The target was the uncharacterized protein ycf54 from the red alga Pyropia yezoensis. Its binding site was a mostly helical surface that combined hydrophobic and charged side chains.

Target sequence: MTTYYFALASQNFLLVQEPLEEVFRERVNYYQSNNKAIDFWLIPNPSFLEKPEMISFKNLVPKDAVAIISTNPIFINWLKLRIGYICIGQFEDNLQLSEESLNITVLTDKI

Starting minibinder, 63 residues: QERRRLSRAELRERFREFVRDLMEELGMSAAEVAPIIREMLDATTDPRFREVAREILRELEAQ

Computed backbone of the complex, before any changes:
């Protein structure tokens, strides 16, 4: 059982309007310079929102949602500071999330 | 590129909210939060962000 923390917003807000690529590039560079493994992932249309306990979050971003997840809650709160106007929360799961997630490097290359 | 221009006061408010969230939601002391802000200051190149971060650090260390 693993606790995942998330930042949630619409895809238009987070992927188009905000400078997410810049924030992620900055963070990835810091992690690499300090030999830290990437511990955050981007999940468009996250299936965890379909869990019954997530109904309030589903109502806040009912369509075209995207989440940034991490096992590091400090990083998720940092995103709230840097980006603003996002919802944060947590859930517990023992499922593999890698099948849904997109690699951060791939997203920064596409942008 | 969309540029979000937060006033200095707005950025300061967000930093205080960040500190409050870490202390209240994660149970951290001010002494535990300060090194986190220092680490993020080292990771960030934005001078406005760095200036506000230093200000918040001084407030934490004064308490």
């Amino acid at each position: 059982m693993t606790t995942y923390y998330f930042a949630l917003a619409s895809q238009n807000f987070l992927l188009v309007q905000e400078p997410l690529e810049e924030v992620f590039r900055e963070r990835v560079n810091y992690y690499q310079s300090n030999n830290k493994a990437i511990d955050f992932w981007l999940i468009p249309n996250p299936s965890f929102l379909e869990k019954p306990e997530m109904i309030s979050f589903k109502n806040l971003v009912p369509k075209d949602a995207v989440a940034i997840i991490s096992t590091n809650p400090i990083f998720i709160n940092w995103l709230k500071l840097r980006i603003g106007y996002i919802c944060i929360g947590q859930f517990e799961d023992n499922l593999q999330l890698s099948e849904e997630s997109l690699n951060i490097t791939v997203l920064t290359d596409k942008i | 590129q969309e540029r979000r221009r937060l006033s200095r006061a707005e950025l300061r408010e967000r930093f205080r909210e960040f500190v409050r969230d870490l202390m209240e939601e994660l149970g951290m002391s001010a002494a535990e939060v300060a090194p986190i802000i220092r680490e993020m200051l080292d990771a960030t190149t934005d001078p406005r962000f760095r200036e506000v971060a230093r200000e918040i650090l001084r407030e934490l260390e004064a308490q």

The binder's first helix laid F15, F18, L22 and L26 against target P73, N77, W78 and L81. Its second helix met target Y30, I74 and W78, and its third placed F49 against target L81 and R82. All structures and effects on binding were computed, not measured. Each round changed the working design, the best one found so far.

## Round 1: M28W/T44K

Engineered into the starting design, M28W/T44K greatly loosened predicted binding. In the binder's loops, M28 had rested on target I74, and T44 had grazed target E26 and R82. The variant could not be docked reliably. Crowding by tryptophan or repulsion between lysine and target R82 may have contributed. Both changes were dropped.

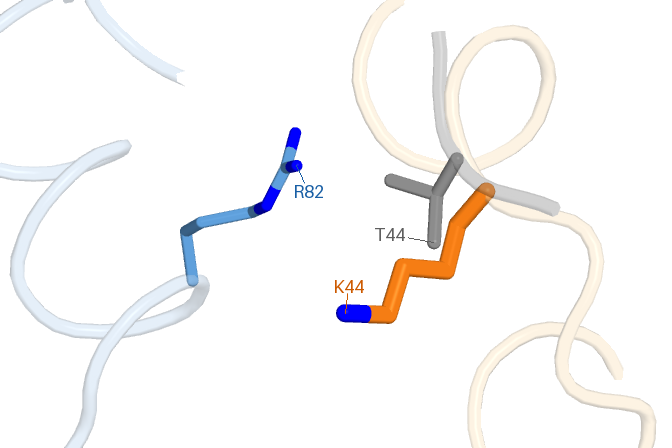
T44K near target R82, with the old binder overlaid on the new pose, the old side chain gray, the new one orange and target residues blue. Dashes in these pictures mark polar contacts in a single prediction; a bond that most other predictions lack is treated as absent in the text.

## Round 2: D21A/M40S/T44A

After D21A/M40S/T44A, the binder was predicted to bind slightly tighter. On helix 2, S40 hydrogen-bonded to target W78, where methionine had packed, while A44 only brushed target E26. Binder D21 and E17 had both formed salt bridges with target K80, and the loss of these suggested they were dispensable. The three changes were carried forward together.

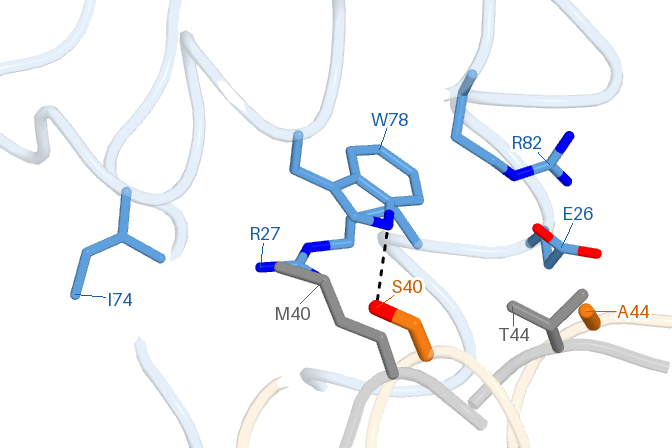
M40S and T44A among target E26, R27, I74, W78 and R82.

## Round 3: S40F/A44N/F49Y

For S40F/A44N/F49Y, predicted binding held steady. Binder F40 spread across target R27, I74 and W78, but binder L22 and M28 left target I74, possibly cancelling the benefit. Binder N44 made only glancing contacts, and Y49 kept phenylalanine's partners. The working design stood.

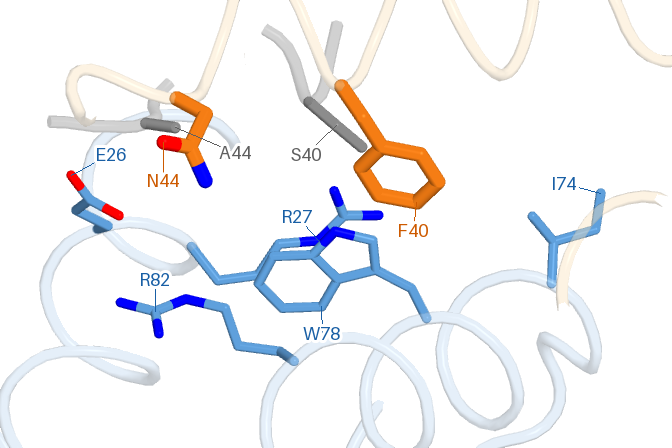
S40F and A44N with target E26, R27, I74, W78 and R82.

## Round 4: L6F/F49L

Relative to the working design, L6F/F49L gave a better predicted binder. On helix 3, L49 settled against target W78 and R82 instead of L81 and R82. Binder F6 skimmed target L81 through G84 from a loop position that had lacked stable contact. Binder R4 also paired with target E18, R14 bonded to the target K80 backbone, and S40 switched from hydrogen bonding to packing with target W78. Either change could have improved the fit, and both were kept.

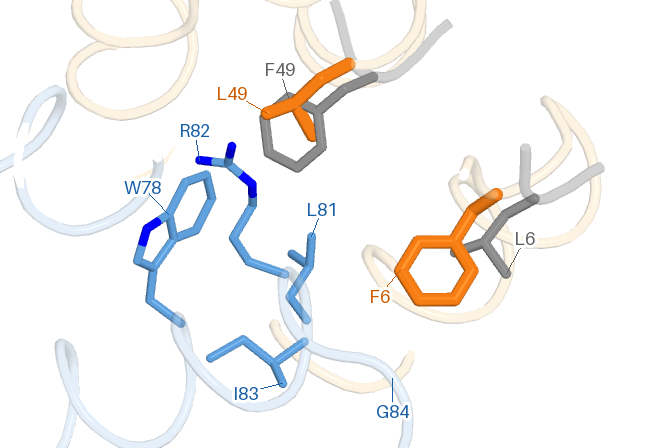
F49L and L6F beside target W78, L81, R82, I83 and G84.

## Round 5: R4T/F15W/E39L

Introducing R4T/F15W/E39L sharply weakened modelled binding. The changes replaced the binder's salt-bridging partner for target E18, a ring resting on target W78 and L81, and a glutamate engaging target Y30 and K36. No trustworthy complex emerged to show which mattered most, and the variant was discarded.

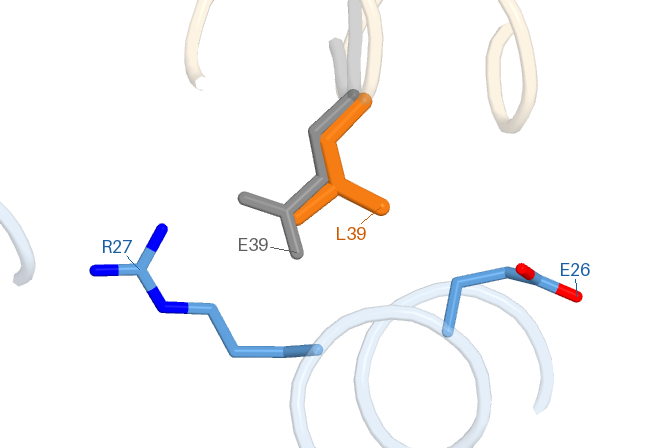
E39L near target E26 and R27, with the old binder overlaid on the new pose.

## Round 6: L49W

After L49W, the binder was expected to bind as before. Tryptophan stayed against target R82 but exchanged target W78 for L81, while binder R3 replaced R4 in the salt bridge to target E18. This spot apparently accepted a large ring without rewarding it, so leucine stayed.

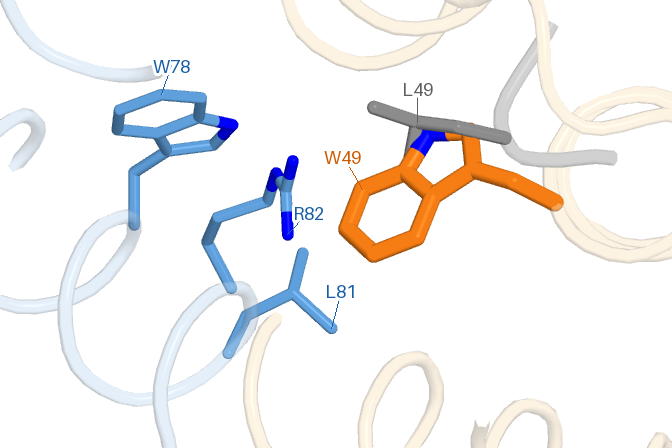
L49W beside target W78, L81 and R82.

## Round 7: R4Y/D42W

For R4Y/D42W, computed binding was about level. Binder W42 lay against target Y30 and S33, whereas aspartate had hardly reached Y30. Binder Y4 lost the salt bridge to target E18 and found no lasting partner. Gain and loss may have balanced, and neither change was kept.

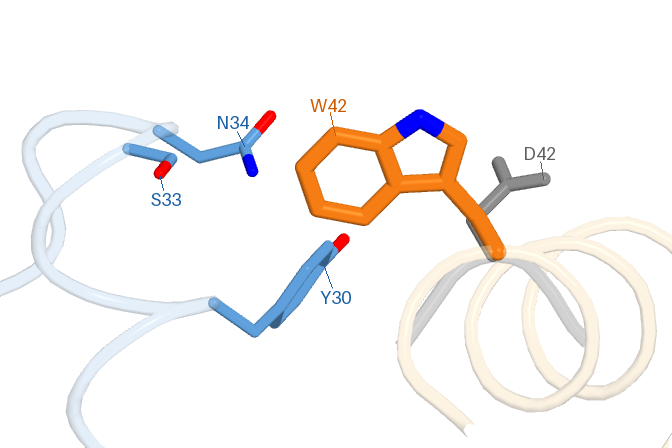
D42W with target Y30, S33 and N34.

## Round 8: S40E

Compared with the working design, S40E made an equivalent binder in the prediction. Glutamate kept the packing on target W78, hydrogen-bonded to it and formed a salt bridge with target R27. The cost of stripping water from a carboxylate may have offset those bonds. Serine remained.

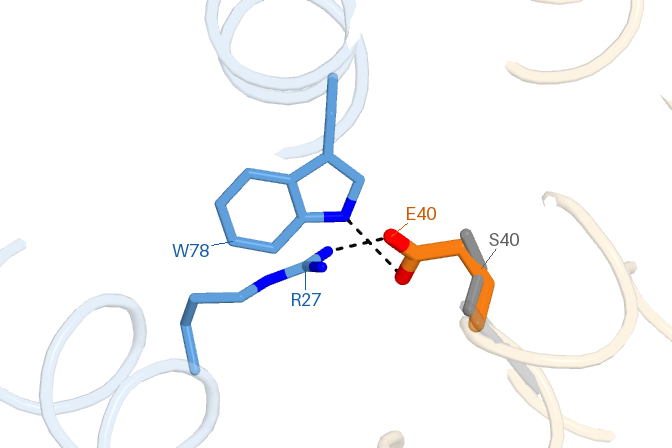
S40E with target R27 and W78.

## Round 9: F15W

Built into the working design, F15W loosened predicted binding. Phenylalanine on helix 1 had contacted both target W78 and L81, but tryptophan held only L81. Binder S40 also left target W78, and R14 lost its bond to the target I83 backbone. The larger ring probably fitted poorly and unsettled its neighbours, which may partly explain round 5. Phenylalanine was retained.

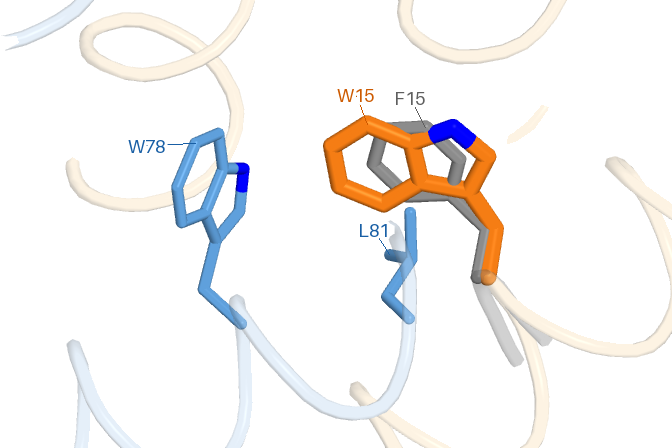
F15W beside target W78 and L81.

## Round 10: A21T/E39Y

After A21T/E39Y, the binder was predicted to bind more loosely. Binder T21, like alanine, scarcely met target N77. Binder Y39 packed against target R27 and Y30 and bonded to the backbone of target E26 and R27, but gave up the salt bridge to target K36. Binder R14 also lost contact with target L81 and I83. These losses may have outweighed the gains, although neither change was tested alone. Both were dropped.

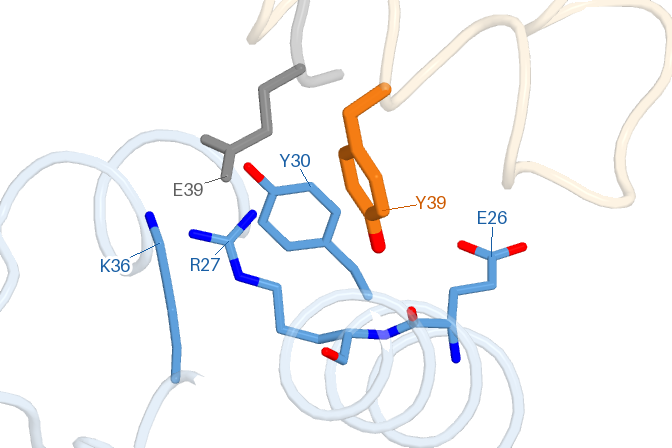
E39Y among target E26, R27, Y30 and K36.

## Round 11: A43I

For A43I, predicted binding was much higher. Alanine on helix 2 had packed only against target Y30, whereas isoleucine reached target E26 too. Nearby, binder D42 closed onto target Y30 and A44 onto target W78, although E39 lost its salt bridge to target K36. The larger hydrophobic side chain probably filled space that a methyl group had left open. This became the working design.

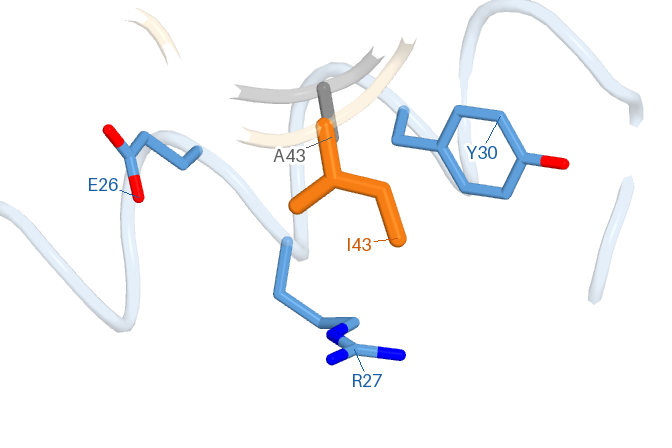
A43I with target E26, R27 and Y30.

## Round 12: S40Y

Relative to the new working design, S40Y produced a poorer predicted binder. Tyrosine extended beyond target W78 to I74 and R27, hydrogen-bonding to the latter, but binder D42 left target Y30, R14 lost its bond to target I83, and R4 its salt bridge to target E18. Bulk alone was an unlikely cause, since phenylalanine had been tolerated in round 3. The hydroxyl or the newly enlarged binder residue 43 may have made the difference. Serine stayed.

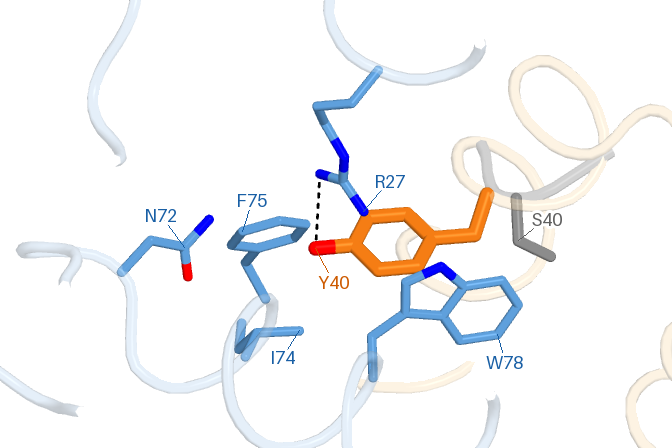
S40Y among target R27, N72, I74, F75 and W78.

## Round 13: I36V/D42E

Engineered into the working design, I36V/D42E preserved modelled binding. The shorter binder V36 still touched target I74, and the longer E42 still lay against target Y30. Both conservative helix 2 changes seemed to do the same jobs as before, and neither was adopted.

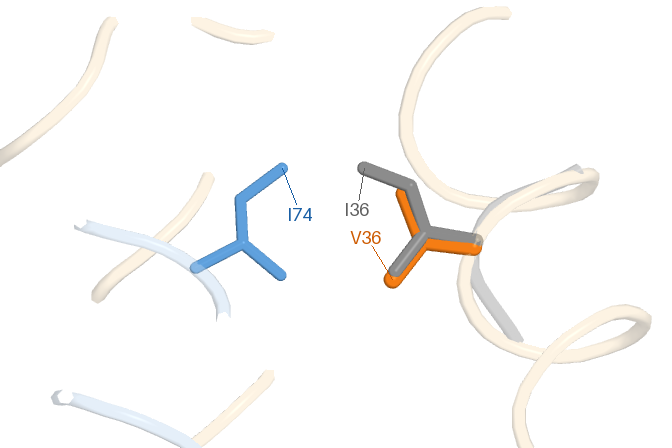
I36V beside target I74.

## Round 14: D42E/R48L

After D42E/R48L, the binder was expected to bind much as it had. Binder E42 again met target Y30, while position 48 on helix 3 made no consistent contact as arginine or leucine, which probably explained its lack of influence. The working design was unchanged.

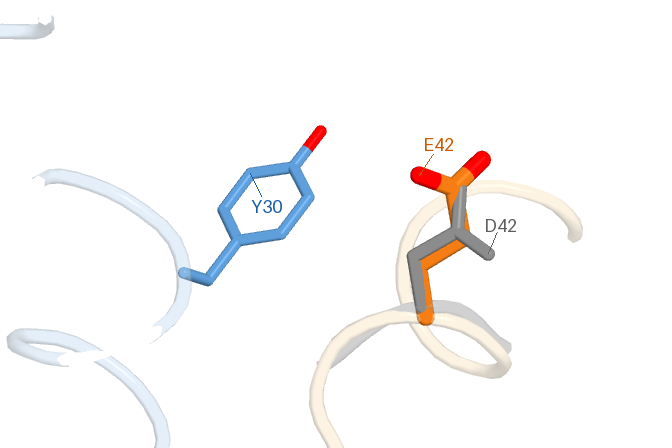
D42E beside target Y30.

## Round 15: R3P/D42E/L49F

For R3P/D42E/L49F, predicted binding was steady. Binder P3 rested on target P19, where arginine had only skimmed target Q17 and E18, and E42 stayed on target Y30. Binder F49 returned to target L81 and R82. Tolerance of this reversal hinted that L6F had mattered in round 4, though the accompanying changes left that uncertain. None was carried forward.

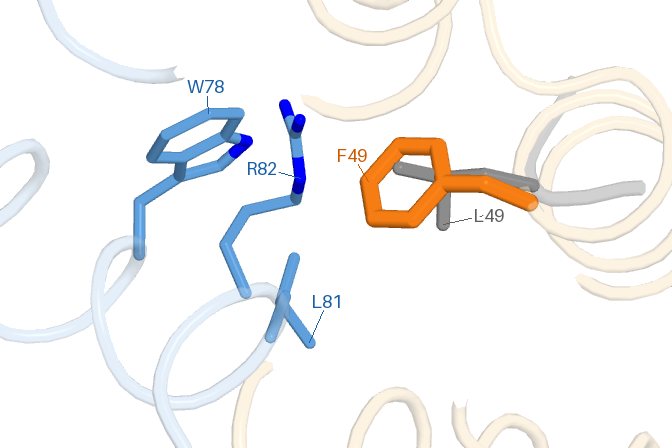
L49F with target W78, L81 and R82.

## Round 16: I43Y

Against the working design, I43Y gave an equivalent predicted binder. Tyrosine kept target Y30, traded target E26 for R27 and W78, and hydrogen-bonded to R27, while binder A44 left target W78. An aromatic ring apparently filled this space about as well as isoleucine, which was retained.

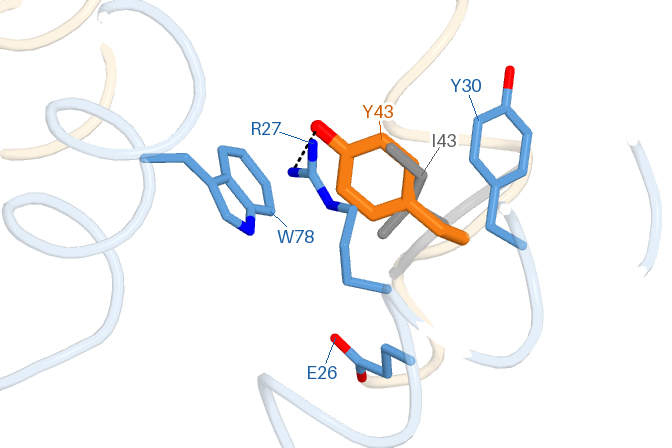
I43Y among target E26, R27, Y30 and W78.

## What the predictions favored

The best design came from round 11. It carried L6F/D21A/M40S/A43I/T44A/F49L and was predicted to bind far better than the start.

Final sequence: QERRRFSRAELRERFREFVRALMEELGMSAAEVAPIIRESLDIATDPRLREVAREILRELEAQ

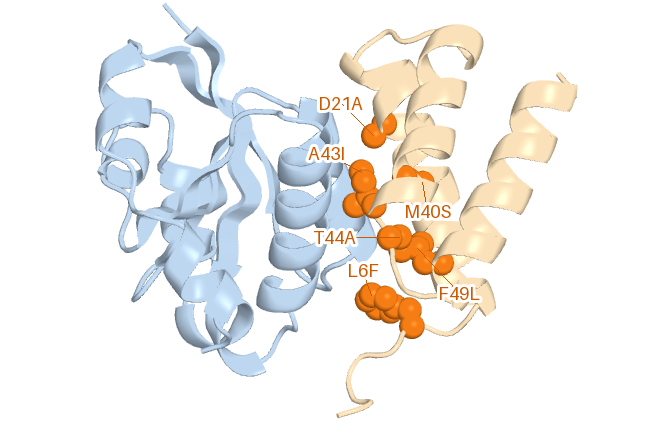
The whole final complex, with the target pale blue, the binder pale orange and side chains that differ from the start as orange spheres.

The predictions favored a hydrophobic face over target P73, I74, W78 and L81, supplied by binder F15, F18, L22, L26, M28, I36 and L49. The clearest gain came at binder position 43, where isoleucine or tyrosine against target Y30 served much better than alanine. Around this core, binder F6 packed against target I83, R14 bonded to the backbone of target K80 and I83, and T45 to target E26.

Binder position 49 accepted leucine or aromatic rings, position 40 suited serine or glutamate, and position 42 was permissive. The predictions argued against tryptophan at binder position 15 and tyrosine at 40 alongside I43. M28W/T44K and replacements of binder E39 also fared poorly, though only tested in combination. Added bulk or extra salt bridges did not reliably improve predicted binding, and the most rewarding change extended the packing while leaving the existing hydrophobic face in place.